The target is the bacterial cell filamentation protein Fic.

Target sequence: MNKKEIVVFKDNDFEINVNLDLGEETVWLTQREISTLFENSQSTISEHIVNIFKEGELDEISNIGKTDIANSDKPVKVYNLDVIISVGYRVKSKRGVLFRKWVNSILK

Starting nanobody, numbered sequentially along the chain: QVQLQESGGGLVEAGGSLRLSCLGSGLISSFNLMGWFRQAPGKEREFVASIFIDNGRTNYADSVKGRFTISRDNAKNTVYLQMSSLKPEDTAVYYCAGRRLDSALVWGQGTQVTVSS

This is the structural model for those sequences.
Amino acid sequence: MNKKEIVVFKDNDFEINVNLDLGEETVWLTQREISTLFENSQSTISEHIVNIFKEGELDEISNIGKTDIANSDKPVKVYNLDVIISVGYRVKSKRGVLFRKWVNSILK
Amino acid sequence: QVQLQESGGGLVEAGGSLRLSCLGSGLISSFNLMGWFRQAPGKEREFVASIFIDNGRTNYADSVKGRFTISRDNAKNTVYLQMSSLKPEDTAVYYCAGRRLDSALVWGQGTQVTVSS
Repeated sequence: MNKKEIVVFKDNDFEINVNLDLGEETVWLTQREISTLFENSQSTISEHIVNIFKEGELDEISNIGKTDIANSDKPVKVYNLDVIISVGYRVKSKRGVLFRKWVNSILK
Repeated sequence: QVQLQESGGGLVEAGGSLRLSCLGSGLISSFNLMGWFRQAPGKEREFVASIFIDNGRTNYADSVKGRFTISRDNAKNTVYLQMSSLKPEDTAVYYCAGRRLDSALVWGQGTQVTVSS
């Protein structure tokens, strides 16, 4: 059963909309959204994502999806919680820890 | 509603080869990614290989790199896993999987591969 909804993650004055997936018990973010979450350039985020899969830390079929977005006729890649947390670690972001705790709290 | 059906499993001697096939009941072009997983007795299911259906880019687990090749044939609606230099450690039930747009993974029923020494 695919139950998806938009929820808001907040950290002080920071907010971001997050695609919550109750069916797979995860969240999905685009590369741009991950860049926003961790306040890093898209090129830095892209490089880390490539290395996560190249190094075999995570596999692509389990952790990459695609979704339609408003104002686009092409689906975009989205990455699940495991990818988001690994990127957060690689960029040494404290927000990654807060984000993981928050996701776990709203899934359970 | 798309169903995936594996075939090509069986018993093979170490060092031998097998080709697994995964046939879709609907068009596999509707999947973003397709791939193979395996599960040995008493172990967790593990990733083996995947392929992006659009552009054919592949990804492999370290344990199978250089020995296994994933490919697709959209005209035949089939994804293949060519396994070479098989080892007893490759013994497992092999599952085909696919990820459609905005959906959970779709799984096949599995096919047994047994590699004898």

All structures and binding changes described here are computed predictions, not experimental observations.

What does F52W, in the binder's CDR2 loop, do to the starting design?

Result: The edit is predicted to be deleterious. Phe52 rests against target Glu60 and Lys77; tryptophan hydrogen-bonds to Glu60 but leaves Lys77. Contacts shift elsewhere too: some form, while binder Asn32 and Phe47 let go of target Lys66 and Ile61, respectively. The rearrangement may cost more than it returns.

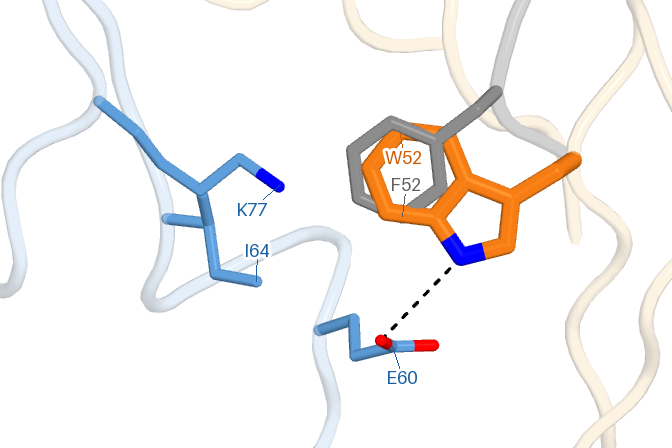
F52W beside target Glu60, Ile64 and Lys77, with the old side chain gray, the new one orange and target residues blue. Dashes in these pictures mark polar contacts in a single prediction; a bond that most other predictions lack is treated as absent in the text.

What about L33Y+L105K, in CDR1 and CDR3?

Result: This pair is predicted to be strongly deleterious. Both leucines lie against target Ile61, and the variant has no reliable pose. Added bulk or charge could spoil that hydrophobic contact, though neither edit is tested alone.

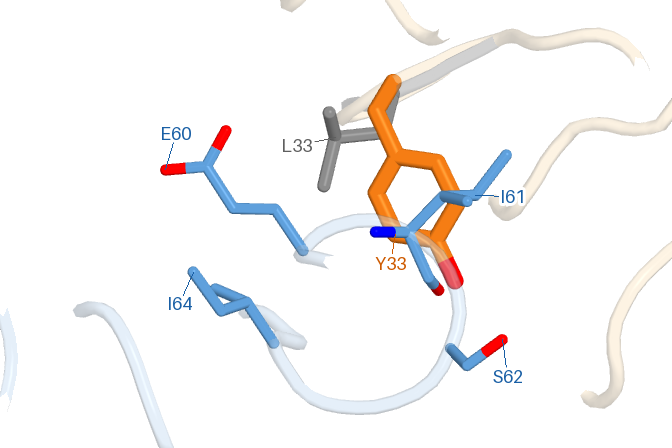
L33Y overlaid on the earlier pose, near target Glu60 and Ile61.

How does a charge reversal in CDR2, D54K, fare?

Result: A strongly deleterious effect is predicted, with no dependable binding arrangement. Binder Asp54 has no consistent target partner, so lost contacts do not explain it. Repulsion from nearby target Lys66 is one possibility.

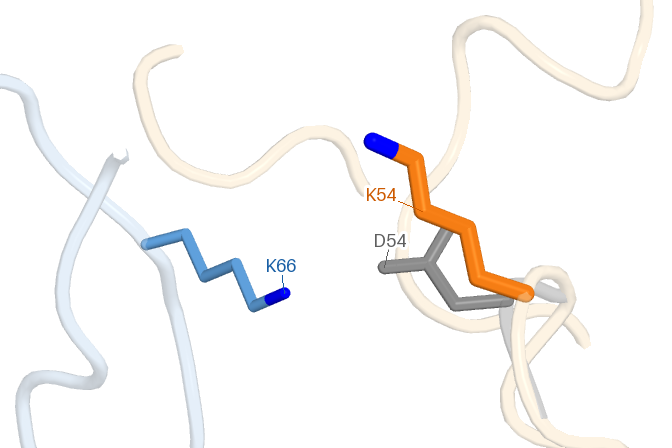
D54K on the earlier pose, beside target Lys66.

What happens with F52L+D102Y, in CDR2 and CDR3?

Result: Together they are predicted to be strongly deleterious, and the binder cannot be placed with confidence. Beforehand, Phe52 meets target Glu60 and Lys77, while the Asp102 backbone hydrogen-bonds to target Lys4. Removing one ring, adding another or losing the charge could each contribute.

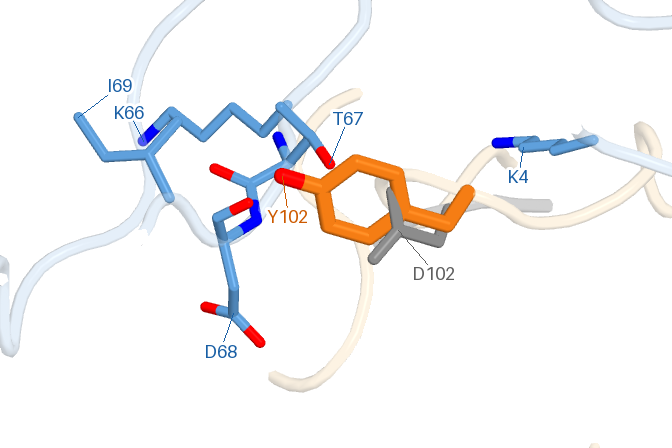
D102Y on the earlier pose, near target Lys4 and Lys66.

Does swapping isomers in CDR1, L33I, matter?

Result: It is predicted to be beneficial, and this variant becomes the running best. Ile33 touches target Glu60 and Ile61 just as leucine does, while binder Asp102 loses its backbone bond to target Lys4. The contacts offer no clear explanation; branching nearer the backbone may simply fit better.

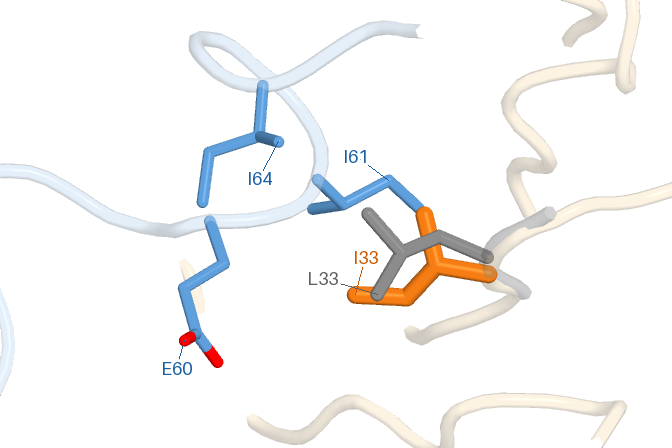
L33I with target Glu60, Ile61 and Ile64.

With Ile33 in place, what does R99I do in CDR3?

Result: The prediction is strongly deleterious. Binder Arg99 forms a salt bridge with target Glu24, leans on Trp28 and hydrogen-bonds to the backbone of Ile61 and Ser62. An isoleucine side chain can make none of those polar links, which may be why no convincing pose emerges.

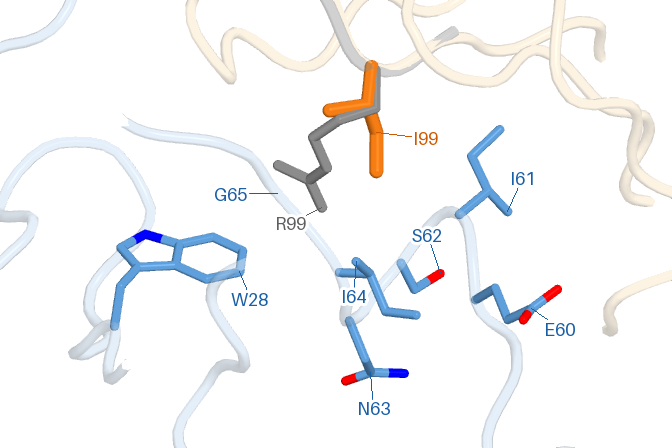
R99I on the earlier pose, near target Trp28, Ile61 and Ser62.

And G98N, one position earlier?

Result: This edit is predicted to be deleterious. Gly98 grazes target Ile61, whereas asparagine finds no steady partner. The backbones of binder Asp102 and Leu105 gain hydrogen bonds to target Lys4 and Glu24, so the cost may lie in accommodating a side chain at the loop's base.

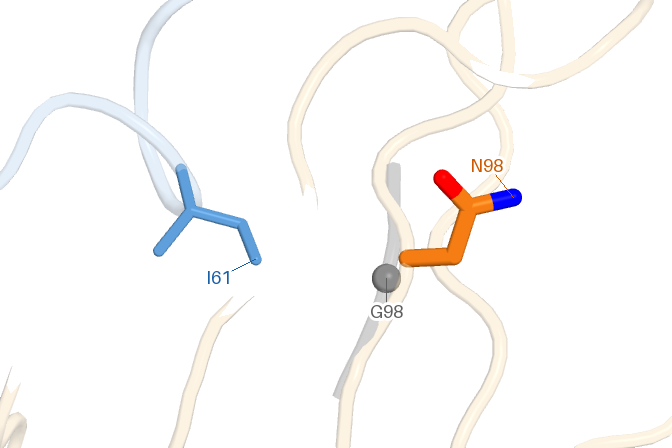
G98N beside target Ile61.

How does R99M, with its long, flexible side chain, compare with the running best?

Result: It is predicted to be strongly deleterious and yields no reliable pose. Methionine approaches arginine's reach but lacks its charge and hydrogen-bond donors. Both replacements therefore suggest that the polar tip of binder Arg99 matters.

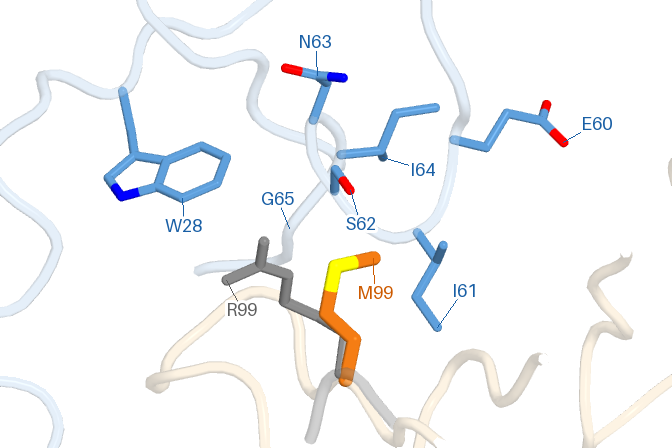
R99M on the earlier pose, near target Trp28, Ile61 and Ser62.

What follows from L101G+D102T, in CDR3?

Result: The pair is predicted to be beneficial and joins L33I in the running best. Both old residues only brush the target. Now Gly101 makes a backbone-to-backbone hydrogen bond with target Lys66, and Thr102 bonds to target Lys4 and rests on Trp28. Binder Asp54 gains a salt bridge to Lys66 and Phe52 gains contact with target Lys77, although Arg99 loses its bridge to target Glu24. Glycine's flexibility may let the loop settle closer, but the credit cannot be divided.

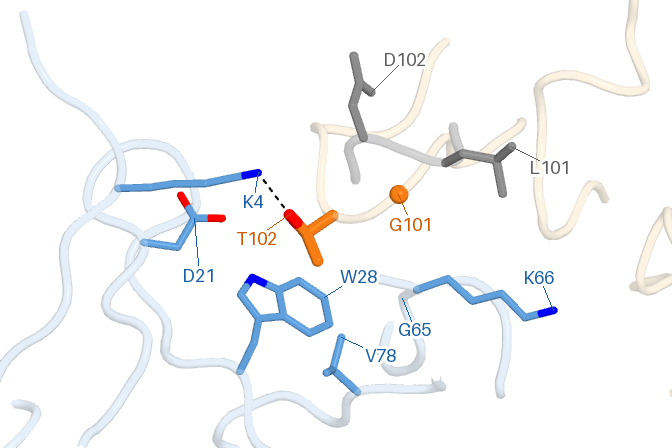
L101G+D102T near target Lys4, Trp28 and Lys66, with the old binder overlaid on the new pose.

Further along CDR3, what does L105Y do?

Result: Tyrosine is predicted to be strongly deleterious, leaving the pose uncertain. Leu105 is one of several binder side chains surrounding target Ile61, and that cluster may lack room for a rigid ring with a polar tip.

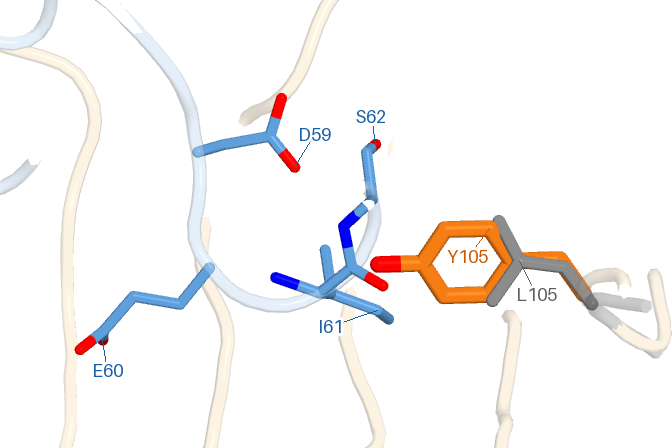
L105Y on the earlier pose, near target Asp59 through Ser62.

How about N32K+I33F, in CDR1?

Result: The predicted effect is strongly deleterious, and no trustworthy pose appears. Binder Asn32 lies against target Lys66, where another lysine could be repelled. Phe33 could crowd target Glu60 and Ile61. This trial cannot separate those possibilities.

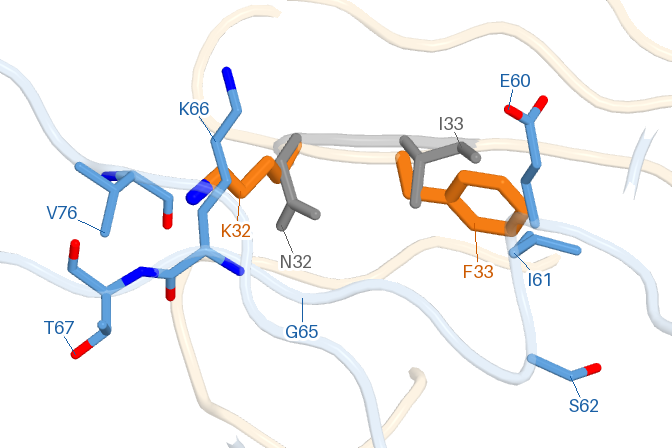
N32K+I33F on the earlier pose, near target Glu60, Ile61 and Lys66.

What if the edit there is N32L alone?

Result: It is predicted to be neutral and is not kept. Leucine extends the packing from target Lys66 to Ile64 and Gly65, but binder Asp54 loses its salt bridge to Lys66. Gain and loss may cancel.

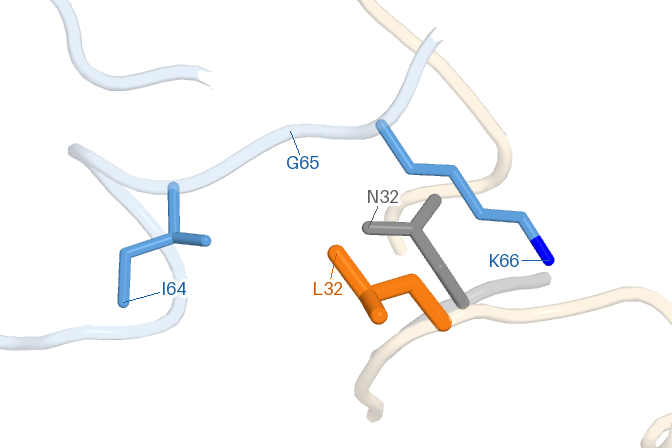
N32L with target Ile64, Gly65 and Lys66.

What does F52W do in the present running best?

Result: Here it is predicted to be beneficial, and it is carried forward. Trp52 hydrogen-bonds to target Glu60, keeps Lys77 and spreads onto Ile64 and Lys66, though binder Arg99 gives up a bond to the Ile64 backbone. Since the same edit sets the starting design back, the intervening changes at binder positions 33, 101 and 102 probably let the larger ring sit differently.

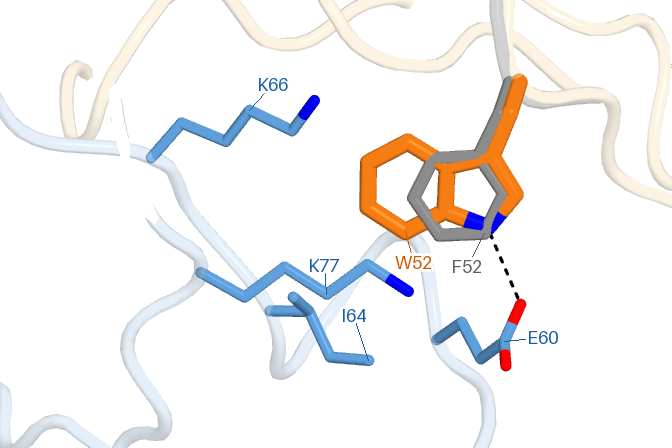
F52W with target Glu60, Ile64, Lys66 and Lys77.

What comes of G35P, at the end of CDR1?

Result: Proline is predicted to be strongly deleterious, with no well-defined complex. Gly35 makes only glancing contact with target Ile61. Proline restricts the backbone and removes its amide hydrogen, which could distort the binder beneath that contact.

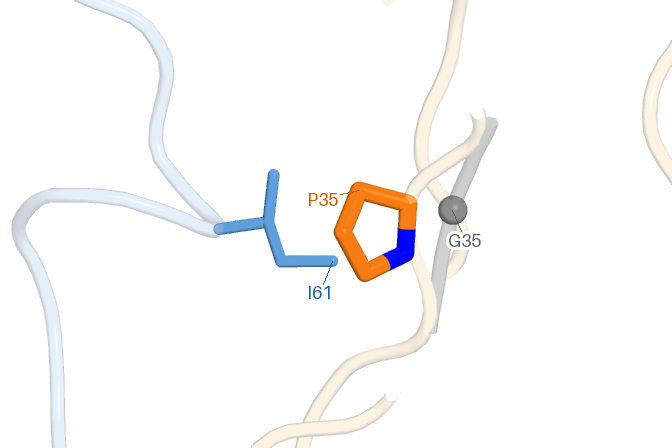
G35P on the earlier pose, beside target Ile61.

How do two acidic residues in CDR3, T102D+A104D, fare?

Result: They are predicted to be deleterious. Asp102 forms a salt bridge with target Lys4, and binder Arg99 regains target Glu24 and Trp28. However, where Ala104 scarcely meets Glu24, Asp104 brings negative charge close to both target Asp21 and Glu24. That repulsion may outweigh the gains, including its own hydrogen bond to target Asn2, although neither edit is isolated.

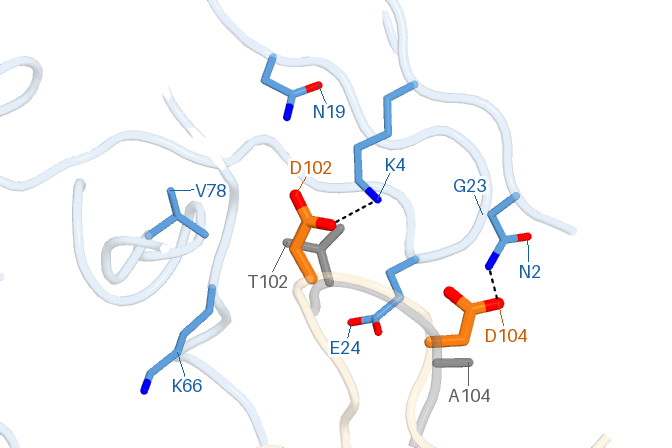
T102D+A104D with target Asn2, Lys4, Glu24 and Lys66.

What does adding a methyl group through G35A do?

Result: The change is predicted to be neutral, so glycine stays. Ala35 packs against target Ile61 while binder Phe47 and Ser50 lose touch with it, apparently just redistributing the packing.

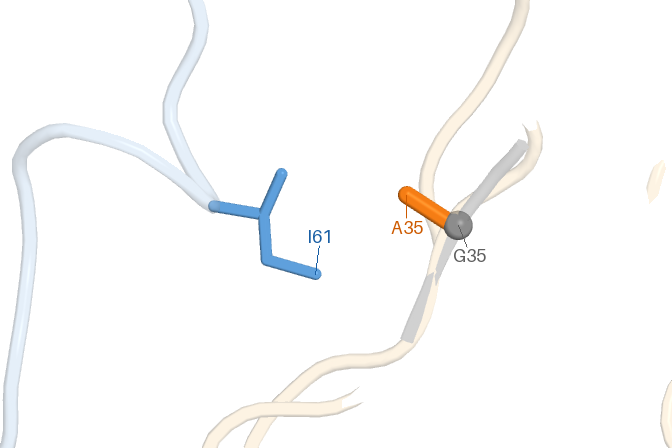
G35A beside target Ile61.

Does S103H, in CDR3, make a difference?

Result: A neutral effect is predicted, and the running best stands. Serine and histidine alike only skim target Glu24, suggesting a position at the interface's edge.

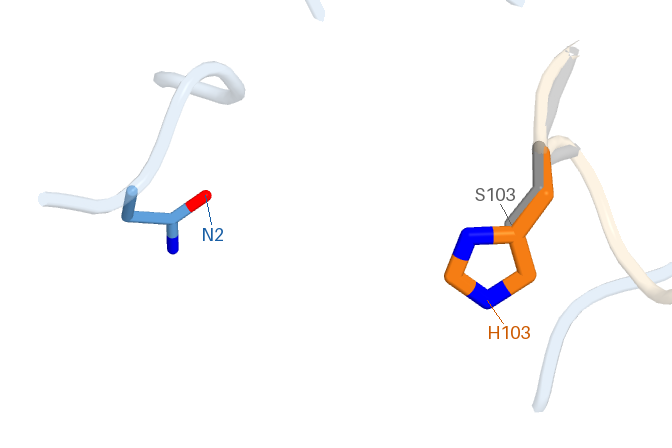
S103H with target Asn2.

Back in CDR2, what about D54Y?

Result: This is predicted to be strongly deleterious. The salt bridge to target Lys66 disappears, and the binder adopts a different pose with Tyr54 against target Ile61. Together with D54K, this suggests that a small acidic residue here helps orient the binder.

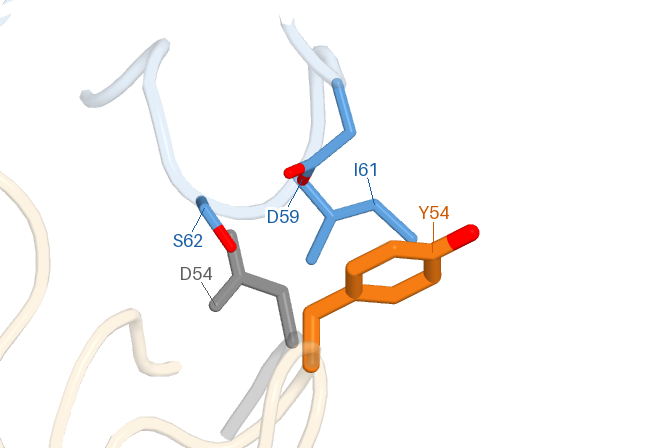
D54Y near target Asp59, Ile61 and Ser62, with the old binder overlaid on the new pose.

What happens when G101R+S103R puts two arginines into CDR3?

Result: The combination is predicted to be strongly deleterious, without a credible pose. Binder Gly101 bonds to the backbone of target Lys66, where arginine could add both crowding and repulsion. The tolerance of histidine at 103 points toward position 101, but does not clear Arg103.

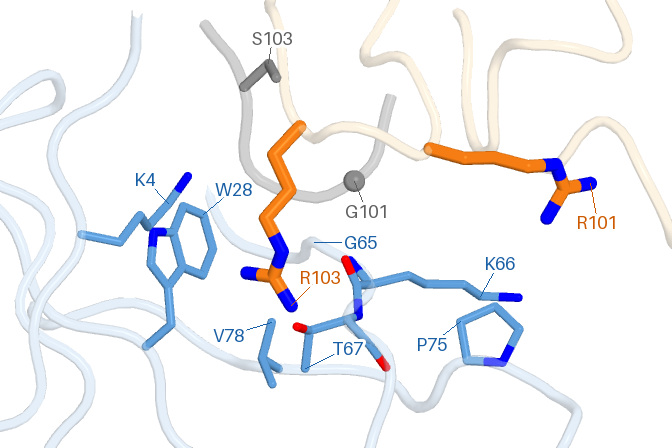
G101R+S103R on the earlier pose, near target Lys4, Trp28 and Lys66.

The best design overall carries L33I+F52W+L101G+D102T, a combination predicted to be strongly beneficial relative to the start, with a confidently modelled interface.

Final sequence: QVQLQESGGGLVEAGGSLRLSCLGSGLISSFNIMGWFRQAPGKEREFVASIWIDNGRTNYADSVKGRFTISRDNAKNTVYLQMSSLKPEDTAVYYCAGRRGTSALVWGQGTQVTVSS

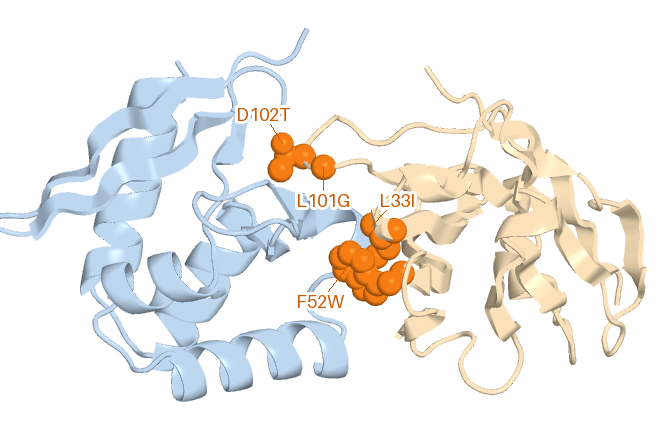
The final complex, with the target pale blue, the binder pale orange and side chains that differ from the start as orange spheres.

What, then, does this target want? The predictions favor a snug, mostly hydrophobic cup around target Ile61, built from binder Ile33, Ser50, Leu105 and the framework's Phe37 and Phe47. They favor arginine at binder position 99 to hydrogen-bond to the target backbone. Target Lys66 is best met by binder Asp54 for its charge, Gly101 for its backbone and an uncharged residue at 32 for packing. Binder Thr102 reaches target Lys4 and Trp28, and in this setting Trp52 supplies both a broad surface and a hydrogen bond to target Glu60.

The predictions disfavor hydrophobic replacements for binder Arg99, loss of Asp54, proline at 35, asparagine at 98 and tyrosine at 105. Less certainly, because the evidence comes from paired edits, they also argue against aromatic rings at 33, positive charge at 32 or 101 near target Lys66, and negative charge at 104 near target Asp21 and Glu24.